A loop proline of the target, L-ectoine synthase, lies at the centre of the site considered here, where side chains from two helices of a 67-residue minibinder close around it. All structures and binding effects that follow are computed, and none has been measured.

Target sequence: MEIRSIKDITETEREVKGVGFTSFRVLLERDAMGFGLHKTVIPKGGPYRWHYENHLEACYCIKGSGIITELETGREHLIEVDTTYILNDHDDHTFEALEDVVLISVFNPPVIGKEVHNENGSYEI

Starting binder: GEEEREEEERMIRRLVVMAQVEHHKTGSYSAFVEAYRSLPTEEAKELFLQYARNLLTEKEFQEFLAQ

The predicted pose of the binder on its target:
Amino acid sequence: MEIRSIKDITETEREVKGVGFTSFRVLLERDAMGFGLHKTVIPKGGPYRWHYENHLEACYCIKGSGIITELETGREHLIEVDTTYILNDHDDHTFEALEDVVLISVFNPPVIGKEVHNENGSYEI
Amino acid sequence: GEEEREEEERMIRRLVVMAQVEHHKTGSYSAFVEAYRSLPTEEAKELFLQYARNLLTEKEFQEFLAQ
């Protein structure tokens, strides 16, 4: 049994800043749970295009609101607290945070992380 | 006022996203070019370019600018 808080991972390699977000990577591939689990913080802003070709993703909104747009169709969806968006076909999309947004993000397979990324020569799986 | 500025910025963001939807479907930058030209001020055009940079790779962005 392990316990891991955001305070334990802040300012470590498990805190990663991307374009328009900060990811707190609570579970990575090396944690051997079979999925990734992240707290994703998105300050008001965007739109951003995020596309993870090698992962299925589900994101549960715990704070704020935003708009996700499907690039295949142009269809827009409001994401608010207690809403989950499900990228079960490696869906290409944009996201705009209407206010500061916090998501709990699940990845299948898990993200490898910076250490393994450097060793494999790949940026993300 | 501040409300009108926020609405204008939101409109510009929607224009950029819809231009990306069309580019995704067709591979053409024509929707980006049309949307850019439709904007009434240099400030609006600059903001449009800033948002477009978030949605396009650097190569794609340079290809758009070359139109």

That proline, P47, is initially covered by binder residues R13 and V17 of helix 1 and Y51 and L55 of helix 3. Further along helix 1, Q20, V21 and H24 gather around target L71. Each mutant is made from, and compared with, the parent sequence, meaning the best design so far.

Per the model, H24K probably lowers affinity for the target. The histidine rests against target L71, E72 and D92, whereas the lysine mutant cannot be placed reliably. A positive charge might seem suited to two acidic neighbours, but a flexible chain may be a poor substitute for a flat ring.

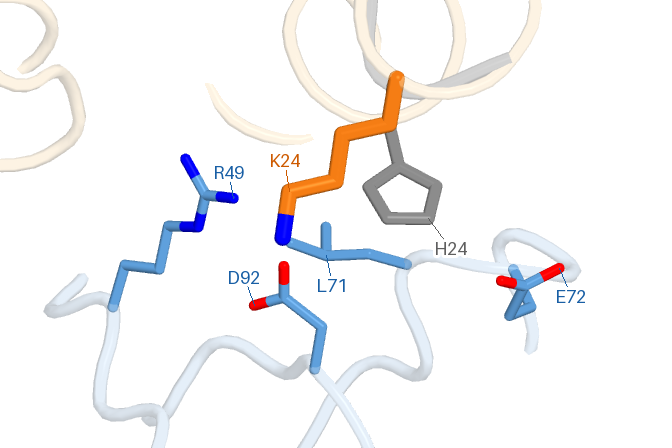
H24K overlaid on the parent pose near target L71, E72 and D92, with the old side chain gray, the new one orange and target residues blue. The close-ups each come from a single predicted structure, whose polar contacts are dashed; only those that persist from model to model count as bonds in the text.

The predicted effect of V17Y is to reduce binding. Valine fits against target P47 and T69, and with tyrosine no dependable arrangement emerges. The space plausibly accommodates a small branched group but not a large ring.

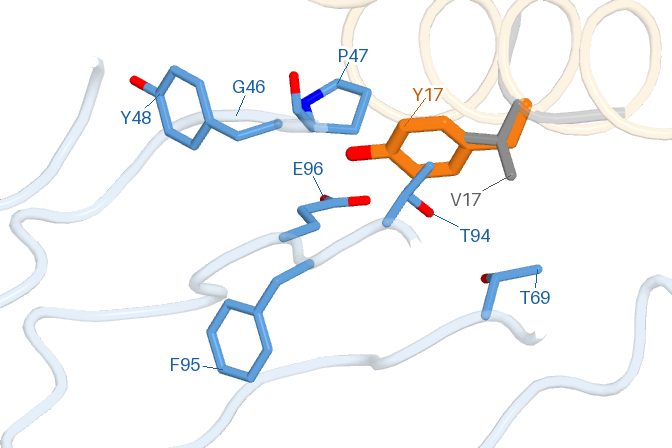
V17Y overlaid on the parent pose, with target P47, T69, T94 and E96.

The modelled complex suggests that R13H+H24D+N54D loosens binding. In the parent sequence, R13 forms a salt bridge with target E96, H24 lies beside two target carboxylates, and N54 of helix 3 hydrogen-bonds to the backbone of target P47. The mutant's placement is uncertain. Aspartate could be repelled at position 24 and lacks a side-chain donor at 54, but the individual effects cannot be separated.

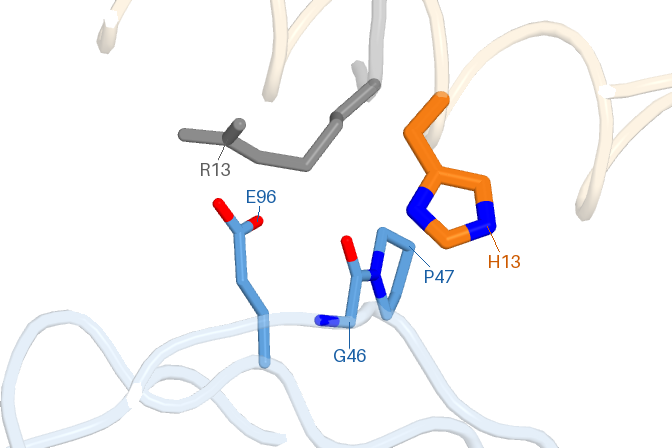
R13H beside target G46, P47 and E96.

Against the parent sequence, K25T is computed to be about equivalent. This helix 1 lysine only grazes target E72, and threonine likewise just brushes L71 and E72. The position appears peripheral, and the mutation is not kept.

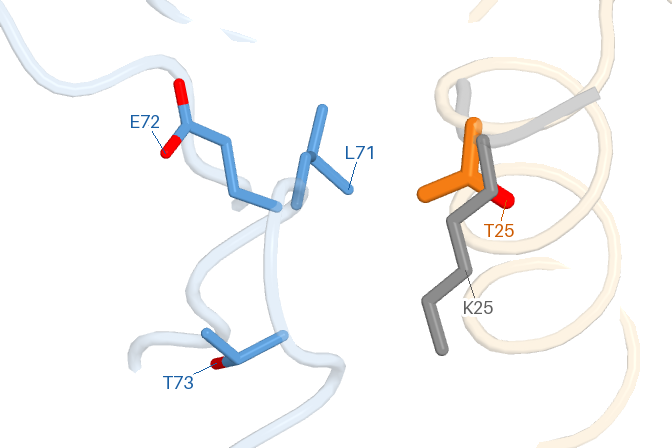
K25T near target L71, E72 and T73.

According to the model, E6R+R14K+M18H probably lowers affinity. Binder E6, in the opening loop, and M18, in helix 1, scarcely reach target K44 and G74 respectively, while R14 forms a salt bridge with target E76. The mutant has no well-defined bound position. Disturbing that bridge is one possible cause, although R14K is not tested alone.

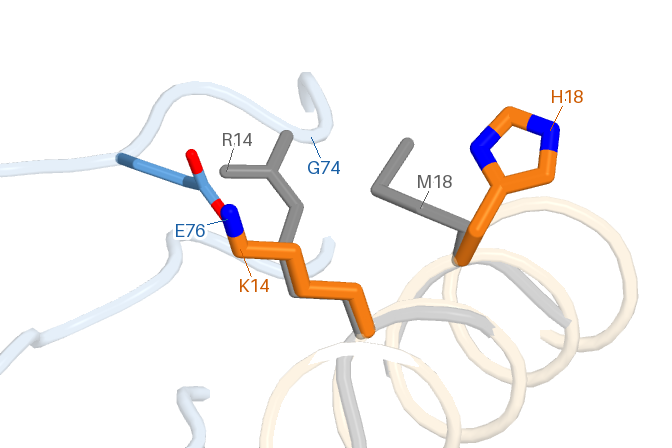
R14K+M18H overlaid on the parent pose, with target G74 and E76.

What V21L does, in the prediction, is reduce binding. The valine sits against target L71 and G74, and the leucine version finds no convincing fit. Glycine allows a close approach to the target backbone, so even one extra carbon may crowd this spot.

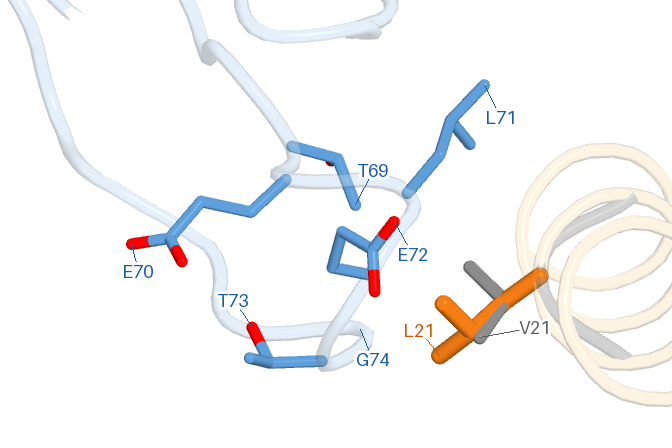
V21L overlaid on the parent pose, with target L71, T73 and G74.

The modelled complex suggests that Y51H leaves binding essentially unchanged. Histidine covers target P47 as tyrosine does, which implies that either ring can serve, although binder N54 loses its hydrogen bond to that proline's backbone. The parent sequence keeps its tyrosine.

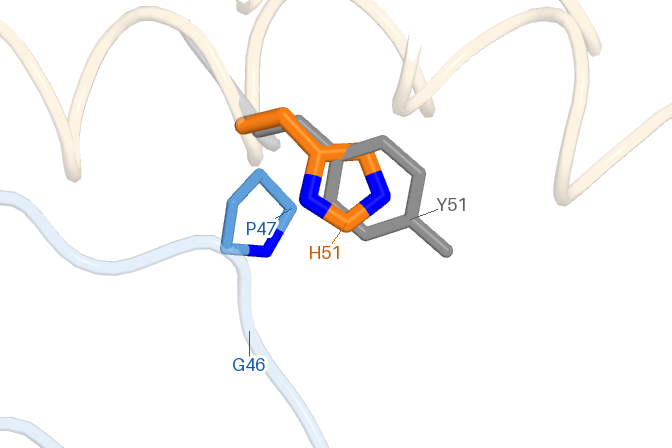
Y51H beside target G46 and P47.

Relative to the parent sequence, L55Y is predicted to bind more weakly. Leucine nestles among target P47, Y48, R49 and T94, and its backbone hydrogen-bonds to R49. The tyrosine mutant cannot be positioned with confidence, perhaps because the rigid ring is too long for this recess.

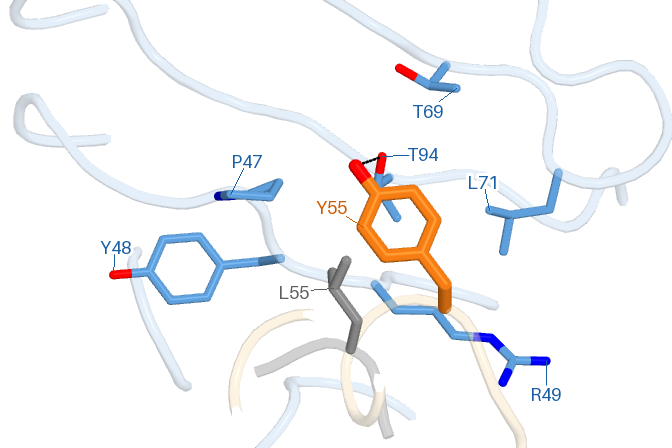
L55Y among target P47, Y48, R49 and T94.

Per the model, V17Q+Q20H+E60L probably weakens affinity. Beforehand, V17 touches target P47 and T69, Q20 leans on target L71, and E60 of helix 4 pairs with target R49. The new contacts are unresolved. A polar amide in the valine's place and the removal of a salt bridge could both contribute, as could the histidine.

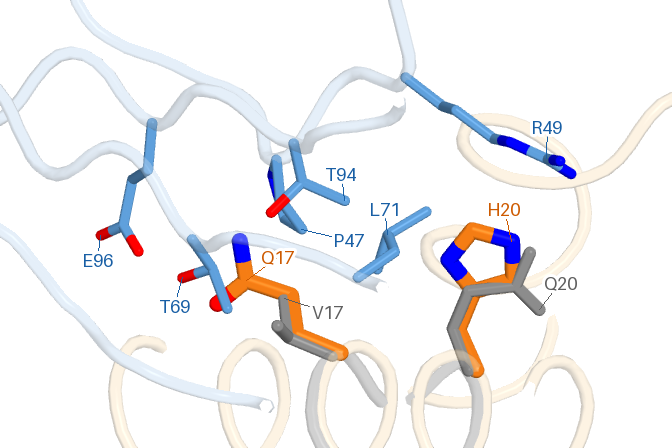
V17Q+Q20H overlaid on the parent pose, with target P47, T69 and L71.

The computed effect of L55A is to reduce binding. No trustworthy complex results, and a methyl group presumably cannot span target P47, Y48, R49 and T94 as leucine does. Taken with the tyrosine result, this points to a recess that selects for size and shape.

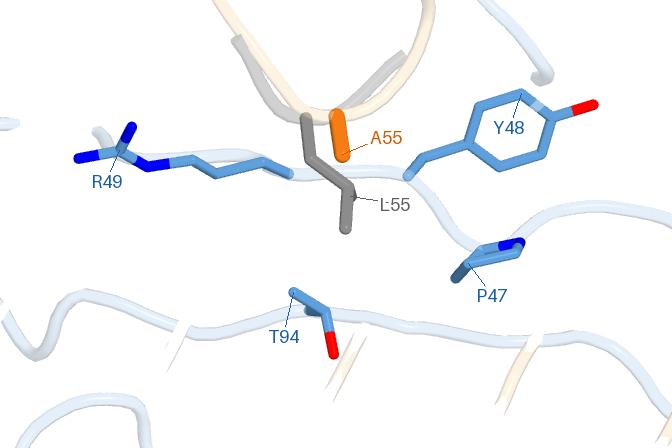
L55A overlaid on the parent pose, with target P47, Y48, R49 and T94.

The modelled complex suggests that H24Y tightens binding greatly. Tyrosine meets the same target residues as histidine, L71, E72 and D92. Elsewhere, binder Y51 gains contact with target G46, while target R49 loses its bonds to binder E60 and the L55 backbone. These exchanges do not by themselves explain so large a gain, but a broader ring may cover the patch better, consistent with the poor showing of lysine. H24Y enters the parent sequence.

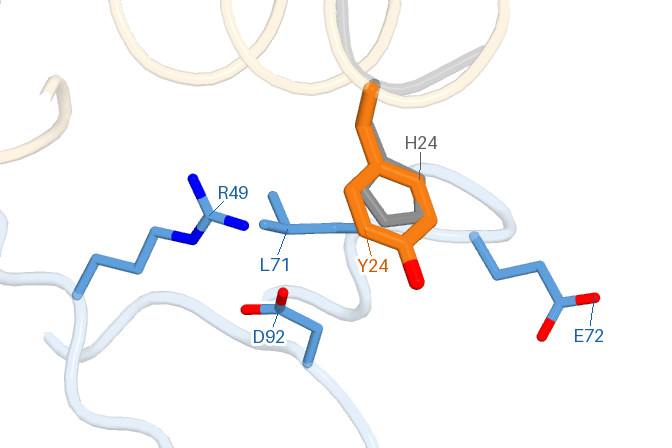
H24Y with target R49, L71, E72 and D92.

Against this new parent sequence, V21P is predicted to bind far more weakly. The valine's contacts with target L71 and G74 give way to an undetermined pose. Proline lacks the amide hydrogen needed within a helix and probably distorts helix 1 about a turn before Y24.

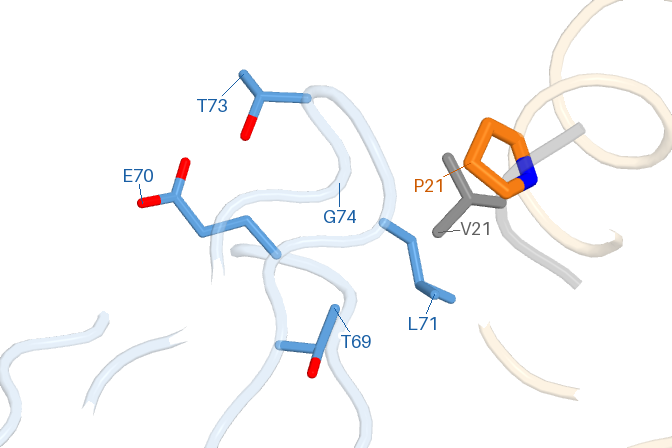
V21P overlaid on the parent pose, with target T69, L71 and G74.

According to the model, E6D+R13A+M18K probably boosts affinity. Binder E6 has no persistent partner at this stage, whereas D6 forms a salt bridge with target K44. A13 still touches target P47 but gives up the arginine's packing and salt bridge with E96, and K18 loses the methionine's glancing contacts with target T69, G74 and E76. The new bridge may help, though no single mutation can be credited. All three are carried forward.

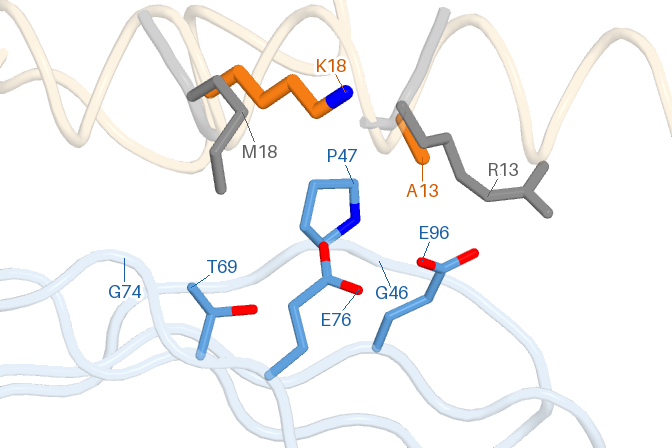
R13A+M18K with target P47, G74, E76 and E96.

What R10E is expected to do is strengthen binding. The helix 1 arginine only skims target E96 and L98, while glutamate settles against L98. Binder R5 also engages the target loop, hydrogen-bonding to the backbone of G45 and G46. In exchange, binder D6, A13 and V21 lose their contacts with target K44, P47 and L71 respectively. The benefit may therefore come indirectly, from a rearranged opening loop. R10E joins the parent sequence.

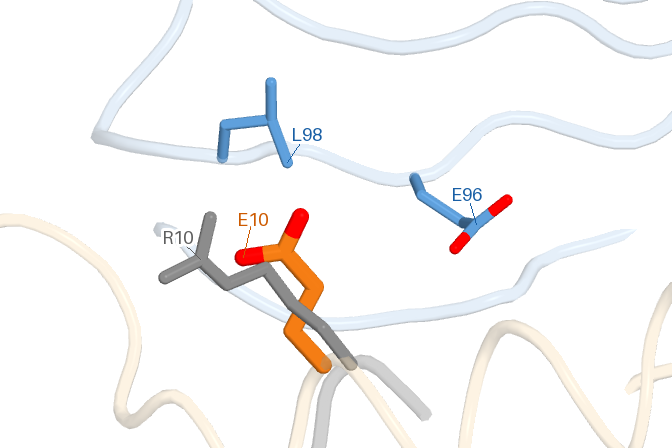
R10E beside target E96 and L98.

The modelled complex suggests that E2Y loosens binding. This loop position merely trades a faint contact with target D100 for one with K44. However, binder R5 lets go of target G45 and G46, while binder D6 and A13 regain their earlier partners. The reversal supports the inference that the R5 arrangement is the more valuable, and E2 stays.

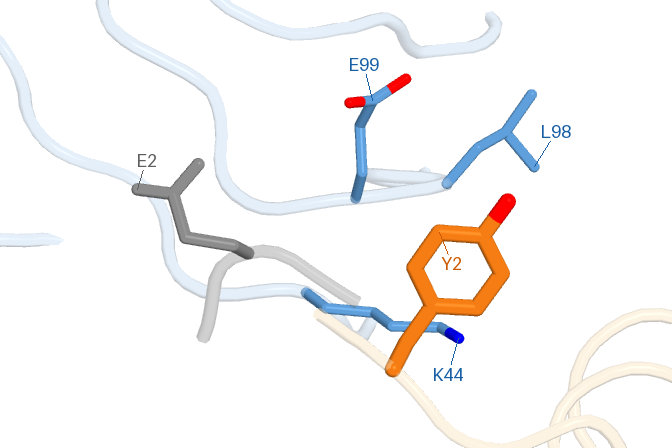
E2Y near target K44, L98 and E99, with the parent binder overlaid on the mutant pose.

Compared with the parent sequence, L55V is computed to bind far more weakly. Valine still reaches target P47 and T94 but loses Y48 and R49, including the backbone hydrogen bond. Its shorter, β-branched side chain apparently fills only part of the recess, so leucine is retained.

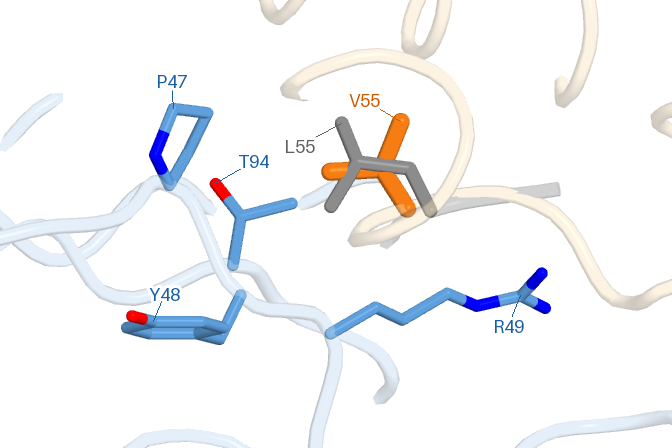
L55V among target P47, Y48, R49 and T94.

The best design overall carries E6D+R10E+R13A+M18K+H24Y. Its interface is modelled with confidence, and it is predicted to bind far better than the starting binder.

Final binder: GEEERDEEEEMIARLVVKAQVEHYKTGSYSAFVEAYRSLPTEEAKELFLQYARNLLTEKEFQEFLAQ

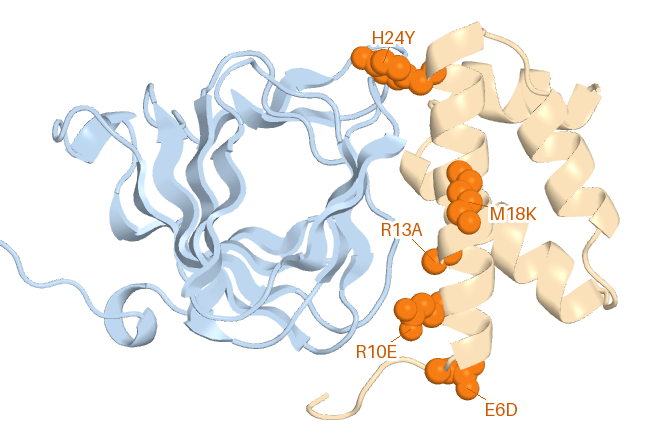
The final complex, with the target pale blue, the binder pale orange and side chains that differ from the start as orange spheres.

For this target, the predictions favour closely fitted packing around P47 and L71. On the binder, that means leucine at 55, in preference to alanine, valine or tyrosine; compact valines at 17 and 21; and a broad aromatic ring at 24, where tyrosine gives the largest predicted gain. Either tyrosine or histidine serves at 51, and position 25 tolerates threonine.

Around this core, the favoured design places R14 between target E76 and E96, E10 against target L98, and R5 and N54 on backbone groups of the target's proline loop. Salt bridges from binder positions 13 and 60 appear dispensable, since improved designs do without them. The predictions argue against extra bulk at 17, 21 or 55, a shorter side chain at 55, lysine at 24, proline within helix 1 at 21, and changes to the opening loop that draw R5 away from the target.